Fitting a nanobody to a HIT domain-containing protein

How can a binder cover a greasy patch of helix while accommodating the charges and backbone groups around it? That is the problem posed by this site on a HIT domain-containing protein from Pseudomonadota. All structures and outcomes here are computational predictions, and none has been measured.

Target sequence: MASINGFNLHERLAADTLSLGRSRLCELRLMNDSTWPWVILVPMRAGIGEIYQLDEADQQRLLWESSELSRGMMVLFAGDKMNVAALGNMVPQLHLHHIVRFEGDPAWPAPVWGKQAPVAYDDAGLARVREQLAPVVAKLQS

Starting nanobody (VHH): QVQLVETGGGLVQPGGSLRLSCTASGFIFSLYFMTWYRQAPGKQRELVAVIDDRGELANYTDSVRGRFTISRDNTKNMVYLQMNSLKPEDTAVYYCNVKRGGSWGQGTQVTVSS

Predicted complex (target, then binder):
Amino acid sequence: MASINGFNLHERLAADTLSLGRSRLCELRLMNDSTWPWVILVPMRAGIGEIYQLDEADQQRLLWESSELSRGMMVLFAGDKMNVAALGNMVPQLHLHHIVRFEGDPAWPAPVWGKQAPVAYDDAGLARVREQLAPVVAKLQS
Amino acid sequence: QVQLVETGGGLVQPGGSLRLSCTASGFIFSLYFMTWYRQAPGKQRELVAVIDDRGELANYTDSVRGRFTISRDNTKNMVYLQMNSLKPEDTAVYYCNVKRGGSWGQGTQVTVSS
Repeated sequence: MASINGFNLHERLAADTLSLGRSRLCELRLMNDSTWPWVILVPMRAGIGEIYQLDEADQQRLLWESSELSRGMMVLFAGDKMNVAALGNMVPQLHLHHIVRFEGDPAWPAPVWGKQAPVAYDDAGLARVREQLAPVVAKLQS
Repeated sequence: QVQLVETGGGLVQPGGSLRLSCTASGFIFSLYFMTWYRQAPGKQRELVAVIDDRGELANYTDSVRGRFTISRDNTKNMVYLQMNSLKPEDTAVYYCNVKRGGSWGQGTQVTVSS
């Protein structure tokens, strides 16, 4: 990924995800696990590991992008609940997970971590989920 | 008390159109996603369409995609379902509901004649 003012996407995030492009503030990454619709926002700011390290304008923009992403994903996938988390113990670069949950999904009601090996998208599935996400990705560029 | 009142059903020939309306009360309408469901005799109620709280994005079950359009008017607390190119398999009682749970209305019967 191209550097922006010293920002580089962490190599583990790059390896585990597929690009959905960029919003005004964030890299948008699709988690390569087709079990859940799962999109990660990574603020394009160097040296940021925690939300409180962003300036206030960026914190408000991050919340807006997270909220709009959540709204779009929930309607586009007809989800039952949105899970939102920043879990930085292995990847300290700030990244905010957005996962659409369905009652009866393989991990319900537990968090998705540690439940099963990822099920990578095949080409058809990836094309389909990119098409589904396109309207919400477009909203985040404004 | 949540109240949902569906109208606009009727008898229509295959290929025809109907517009369903739903008036909602008893909650802050503009905070919630709204859905349409349908139930044919002897079948389970199935999701037809969902629209977000602002009316900006919607999703549809595959059998109606491209034929049905969900919309809403938050100033009137109303949600609509425009049904085009109707088929006999669309015959059902149609219900609106608030996405985050709630009571059911009486529904409105749509019958597509064979």

Numbering is sequential along each chain and follows no antibody scheme. Initially, the binder's Phe33 in CDR1 and Val50, Asp52 and Leu57 in CDR2 gather around target Val75. Binder Asp53, Arg54 and Glu56 form salt bridges with target Arg71, Glu68 and Lys139, respectively. Binder Asn59 in CDR2 and Lys99 in CDR3 hydrogen-bond to the target's backbone. This is the first working design.

Problem: What happens when F33M/V50T replaces a CDR1 ring with a flexible chain and adds a hydroxyl to CDR2?

Solution: The pair is expected to enhance affinity and becomes the working design. Met33 keeps the ring's contacts with target Met74 and Val75 but trades Arg71 for Ala78. Thr50 hydrogen-bonds to the backbone of target Val75, and both it and binder Leu47 now reach target Ala78. The backbone bond from Lys99 shifts from target Gly79 to Ala78. A closer fit around that alanine may explain the gain, though neither swap is tested alone.

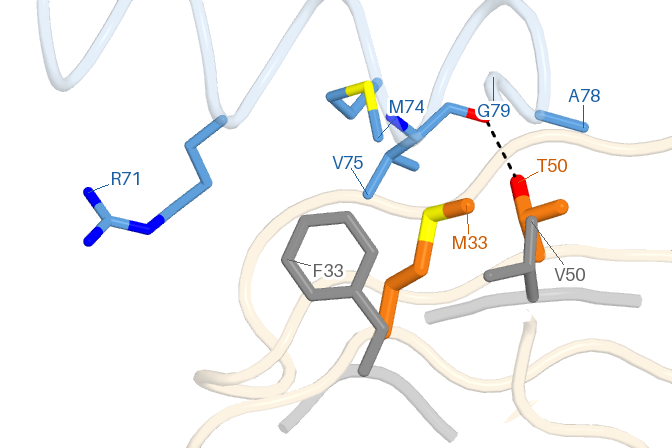
F33M/V50T beside target Arg71, Met74, Val75 and Ala78, with old side chains gray, new ones orange and target residues blue. Only one of the repeated predictions is pictured each time, with dashes for its possible hydrogen bonds; the discussion ignores those that don't recur across predictions.

Problem: How does M33P/R54Y fare, with proline in CDR1 and tyrosine in CDR2?

Solution: It underperforms badly in silico. No reliable pose emerges, so any explanation rests on what is removed: the methionine lying against target Met74, Val75 and Ala78, and the arginine paired with target Glu68.

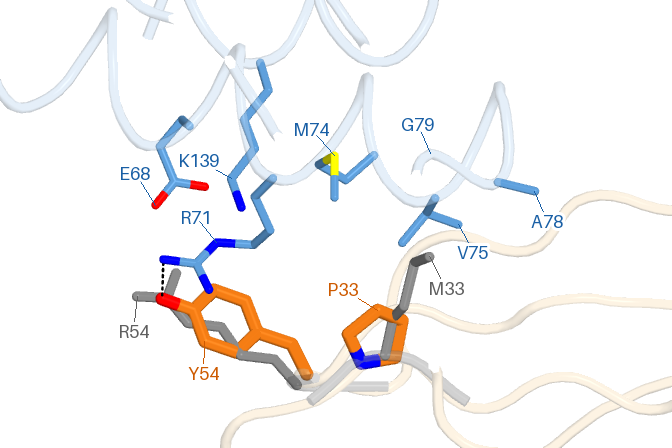
M33P/R54Y with target Glu68, Arg71, Met74 and Val75.

Problem: What comes of M33I/I51V, two swaps that stay hydrophobic?

Solution: They are computed to be strongly unfavorable. Ile33 retains target Val75 but loses Met74 and Ala78, and binder Leu47 also leaves Ala78. Position 51 in CDR2 only grazes the target with either residue. Isoleucine branches near the backbone and may lack the reach of methionine.

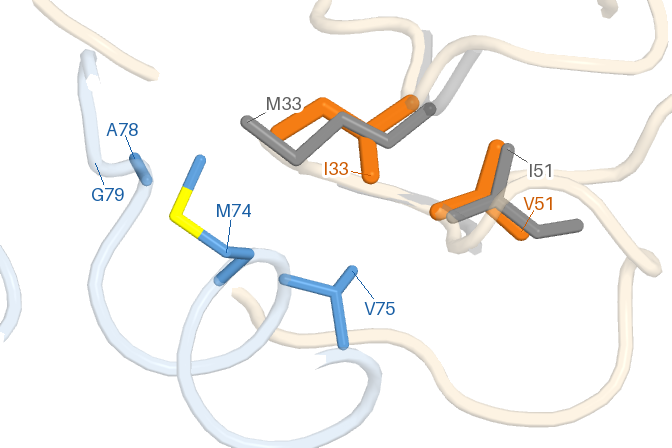
M33I/I51V with target Met74, Val75 and Ala78.

Problem: D52N/A58G neutralizes an acid and removes a methyl group in CDR2. What follows?

Solution: The pair is expected to reduce affinity sharply. Asp52 rests against target Arg71 and Val75, whereas Asn52 keeps only Val75. Position 58 has no lasting contact before or after. An amide that fits poorly beside the arginine or a looser backbone at the glycine could each contribute.

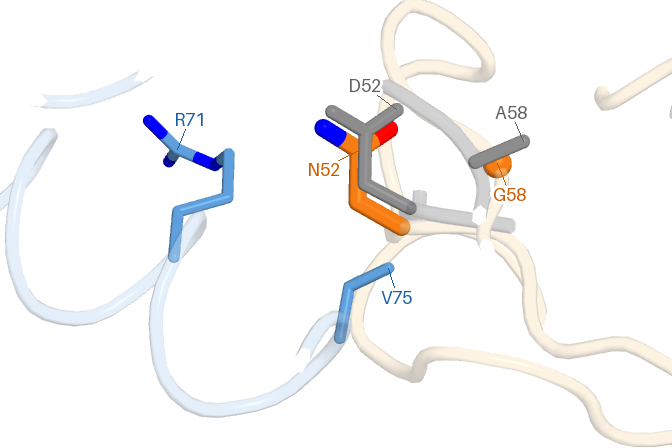
D52N/A58G with target Arg71 and Val75.

Problem: What if D53E/K99F lengthens a CDR2 acid and puts a ring in CDR3?

Solution: The variant falls far behind in silico. Glu53 keeps the charge but loses the salt bridge to target Arg71, suggesting that length matters. Phe99 touches target Ala78 but lacks lysine's hydrogen bond there and its salt bridge to Asp80. Binder Arg100 picks up that acid, while Leu47 loses its Ala78 contact and Thr50 its backbone bond.

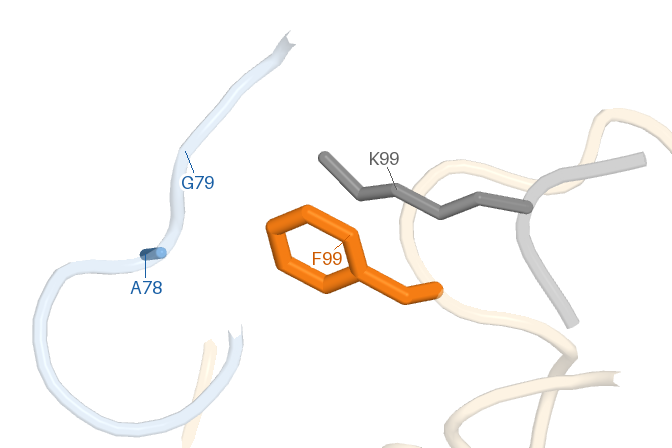
K99F with target Ala78 and Gly79, the old binder laid onto the new pose.

Problem: How does the binder respond to D53T/N59L/K99I, which makes CDR2 and CDR3 less polar?

Solution: The combination is computed to be highly unfavorable, and no dependable pose is found. The new side chains cannot reproduce the salt bridges to target Arg71 and Asp80, and the backbone bonds to Leu76 and Ala78 are probably forfeited too.

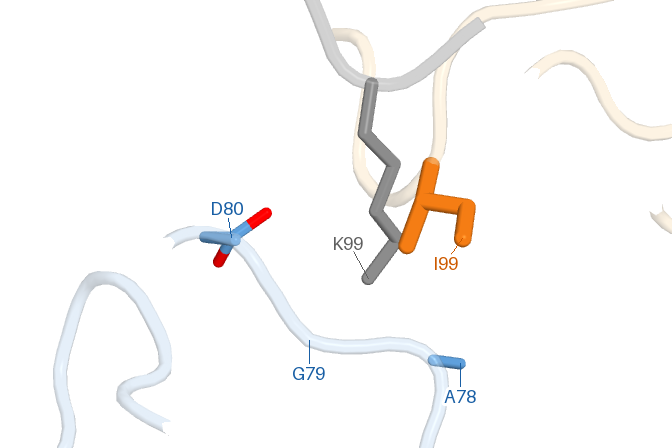
K99I with target Ala78, Gly79 and Asp80.

Problem: What does M33P/T50V/R54Y do, combining an earlier pair with the original valine at position 50?

Solution: A large drop in affinity is predicted, again without a trustworthy pose. Pro33 and Tyr54 fare poorly together whether position 50 holds threonine or valine, so this trial says little about the valine itself.

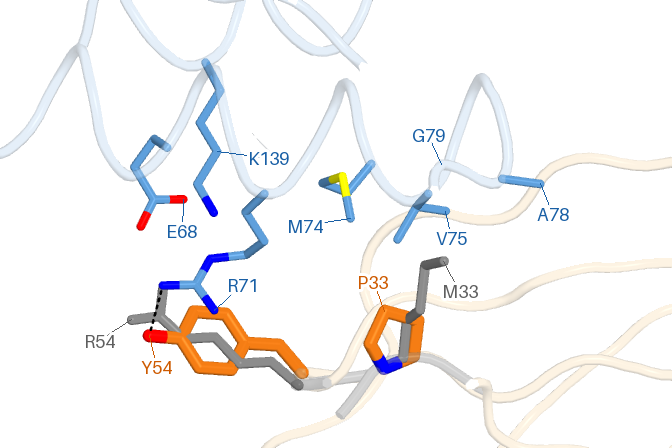
M33P/R54Y near target Glu68, Arg71, Val75 and Ala78.

Problem: Where does I51L/R54P lead, with a shifted branch and a proline in CDR2?

Solution: It underperforms by a wide margin in silico. Leu51, like isoleucine, merely brushes target Val75. Pro54 still touches target Arg71 and removes a positive charge from near Arg71 and Lys139, but it gives up the Glu68 salt bridge. That loss, or proline's constraint on the loop, may outweigh the relief from repulsion.

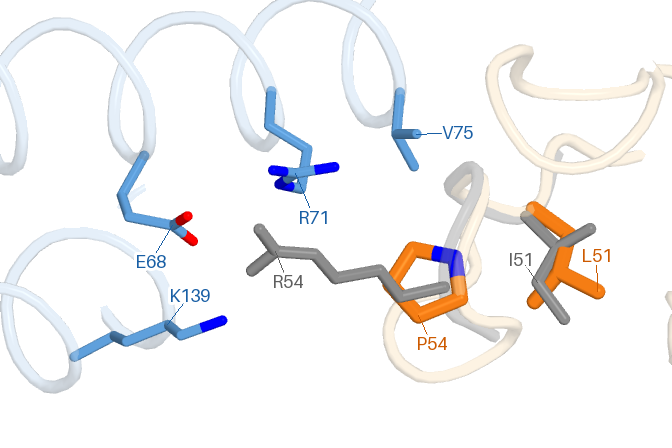
I51L/R54P with target Glu68, Arg71, Val75 and Lys139.

Problem: And if I51F/R54Y makes both of those positions aromatic?

Solution: The result is computed to be very unfavorable, and the binder cannot be placed with confidence. Tyrosine cannot form arginine's salt bridge with target Glu68, but the added bulk at position 51 could also matter.

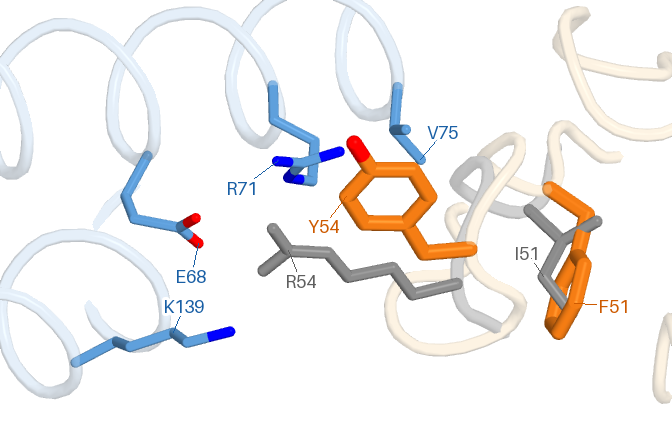
I51F/R54Y with target Glu68, Arg71, Val75 and Lys139.

Problem: What is the effect of I51F/L57Y/K99Y, which spreads rings across CDR2 and CDR3?

Solution: It is expected to reduce affinity. Tyr57 gains a hydrogen bond to target Glu68 and contacts with Arg71 and Val136, but leaves Leu76. Tyr99 bonds to the backbone of target Asp80 in place of the salt bridge, and Phe51 hardly engages. Binder Met33 and Leu47 both lose target Ala78, and Thr50 loses its hydrogen bond. These losses may outweigh the new contacts.

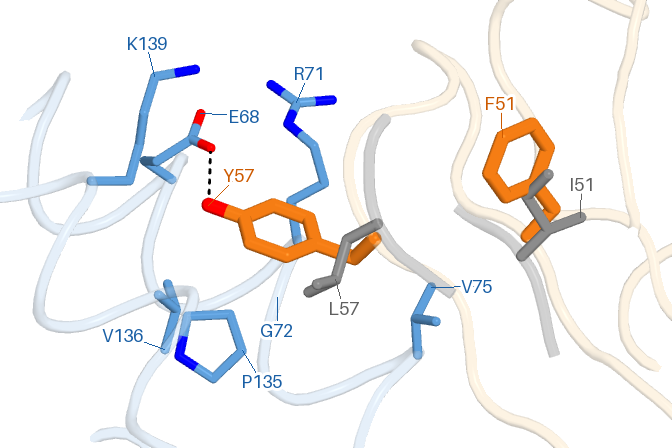
I51F/L57Y with target Glu68, Arg71, Val75 and Val136.

Problem: How does T50V/D52G fare, taking a hydroxyl and an acidic side chain out of CDR2?

Solution: It outperforms the working design in silico and takes its place, carrying Met33 along. The contacts do not explain why. Val50 keeps target Val75 but loses the hydrogen bond and Ala78, Gly52 only skims Val75, and binder Asn59 stops nestling against target Leu76. Possibly it costs less to strip water from a less polar surface.

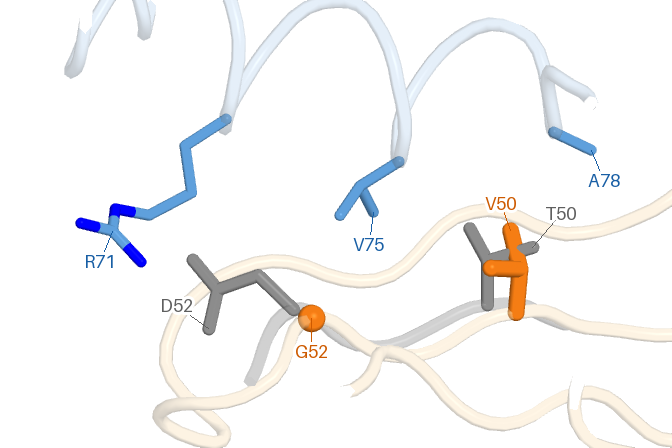
T50V/D52G with target Arg71, Val75 and Ala78.

Problem: On this new background, what follows from R54I/N59Q, which removes a charge and lengthens an amide in CDR2?

Solution: Predicted affinity falls steeply, with no credible pose to inspect. Isoleucine cannot pair with target Glu68 as arginine does, and glutamine may overshoot the backbone of target Leu76, where asparagine makes its hydrogen bond.

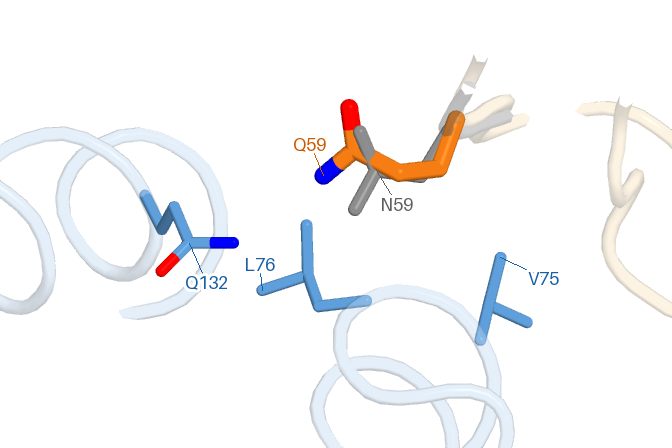
N59Q with target Val75, Leu76 and Gln132.

Problem: V50T/K99R brings back threonine and exchanges one CDR3 base for another. Which way does it go?

Solution: It is computed to be unfavorable. Thr50 touches target Val75 without regaining its hydrogen bond. Arg99 preserves the links to target Ala78 and Asp80 and adds a backbone bond to Gly79, while binder Asn59 again leans on target Leu76. The contacts offer no clear cause, although an unsatisfied hydroxyl is possible.

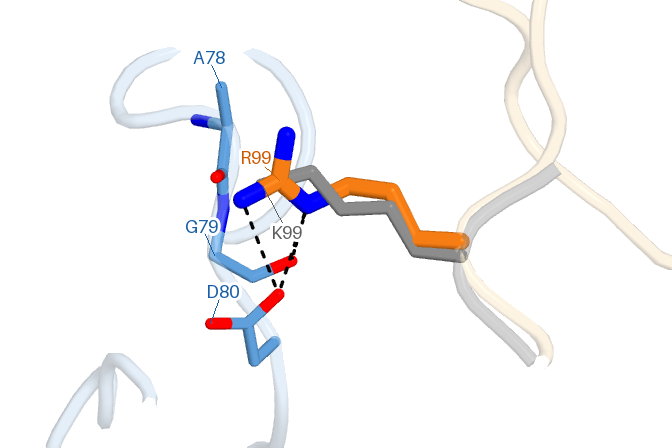
K99R with target Ala78, Gly79 and Asp80.

Problem: What happens when M33P/G52D pairs proline in CDR1 with the original aspartate in CDR2?

Solution: The variant underperforms severely in silico. Asp52 recovers its contacts with target Arg71 and Val75, but Pro33 scarcely reaches Val75 and misses Met74 and Ala78. As with isoleucine, a more compact residue seems unable to span this patch.

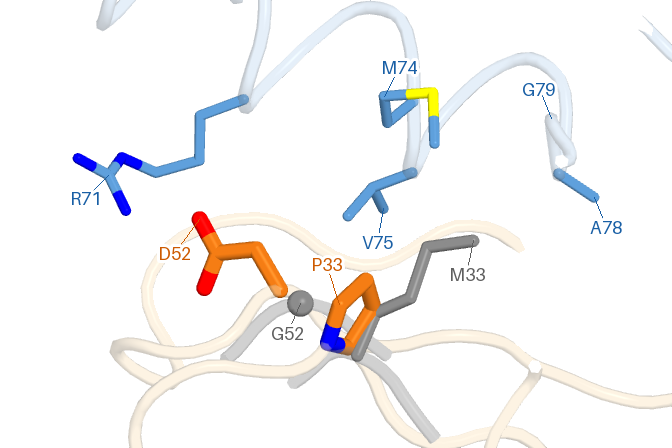
M33P/G52D with target Arg71, Met74, Val75 and Ala78.

Problem: What comes of D53Y/L57W/A58E, which places two rings and a new acid in CDR2?

Solution: The set is expected to reduce affinity greatly, and the binder's position is too uncertain to read contacts from. Tyr53 cannot make aspartate's salt bridge with target Arg71. Trp57 may be too bulky where leucine lies against target Gly72, Val75 and Leu76, and Glu58 could bring a charge toward the nonpolar Val75, which alanine only grazes. Any of the three could be responsible.

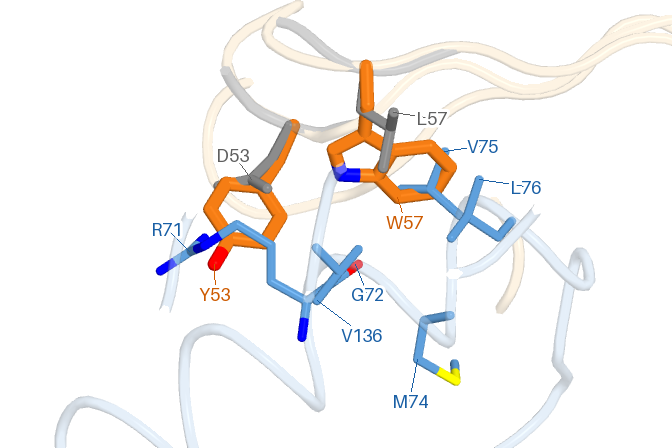
D53Y/L57W with target Arg71, Gly72, Val75 and Leu76, the variant laid onto the earlier design's pose.

Problem: What does E56D/L57Y/N59I do, with a shorter acid, a ring and a branched hydrocarbon along CDR2?

Solution: It is expected to enhance affinity and becomes the working design. Asp56 keeps the salt bridge to target Lys139, despite sitting near the like charge of Glu68. Tyr57 retains leucine's contacts with target Gly72, Val75 and Leu76, adds Pro135 and Val136, and hydrogen-bonds to Glu68. Ile59 exchanges a backbone bond for nonpolar contact with target Leu76, and binder Arg54 no longer lies near target Lys139. Broader hydrophobic coverage is a plausible cause, but the credit belongs to the set.

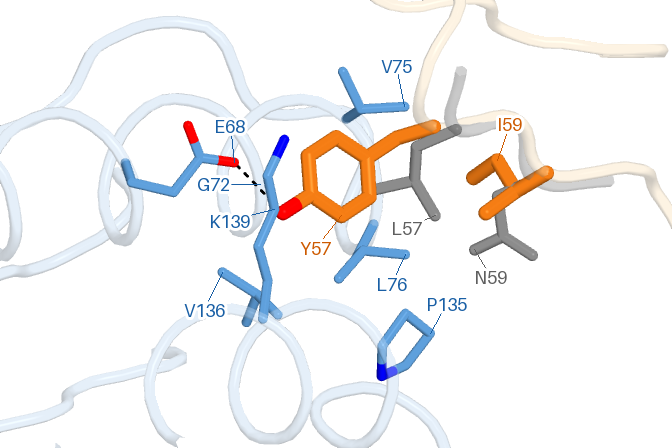
L57Y/N59I with target Glu68, Val75, Leu76, Pro135 and Val136.

This working design is the best overall. It differs from the start by F33M/D52G/E56D/L57Y/N59I, far outperforms it in silico and has a confidently predicted interface.

Final nanobody: QVQLVETGGGLVQPGGSLRLSCTASGFIFSLYMMTWYRQAPGKQRELVAVIGDRGDYAIYTDSVRGRFTISRDNTKNMVYLQMNSLKPEDTAVYYCNVKRGGSWGQGTQVTVSS

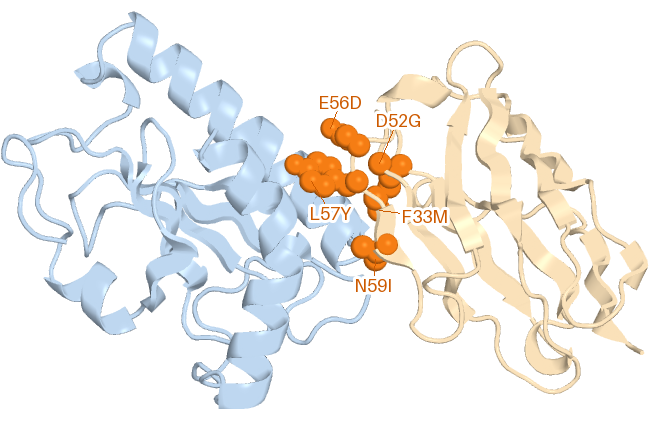
The whole final complex, with the target pale blue, the binder pale orange and the side chains that differ from the start as orange spheres.

What, then, does this target want from a binder? The predictions favor a nonpolar cover over target Met74, Val75, Leu76 and Ala78. In the binder, that means a long, flexible methionine at position 33, valine at 50 alongside glycine at 52, and isoleucine at 59. Tyrosine at 57, in the company of Asp56 and Ile59, extends the cover to target Pro135 and Val136 and offers a hydroxyl to Glu68.

Around that center, the predictions favor matched charges: binder Asp53 for target Arg71, binder Asp56 for target Lys139, and binder Lys99 for target Asp80 and the backbone of Ala78. They also favor keeping binder Arg54, since every variant replacing it falls far behind, although its salt bridge to target Glu68 is not among the final contacts.

The combinations computed to be unfavorable include those with proline or isoleucine at binder position 33, and those replacing Ile51, Asp53, Ala58 or Lys99, even with a similar residue. Because every trial changes several residues at once, these are predicted preferences for side chains in combination, and each may depend on its neighbors.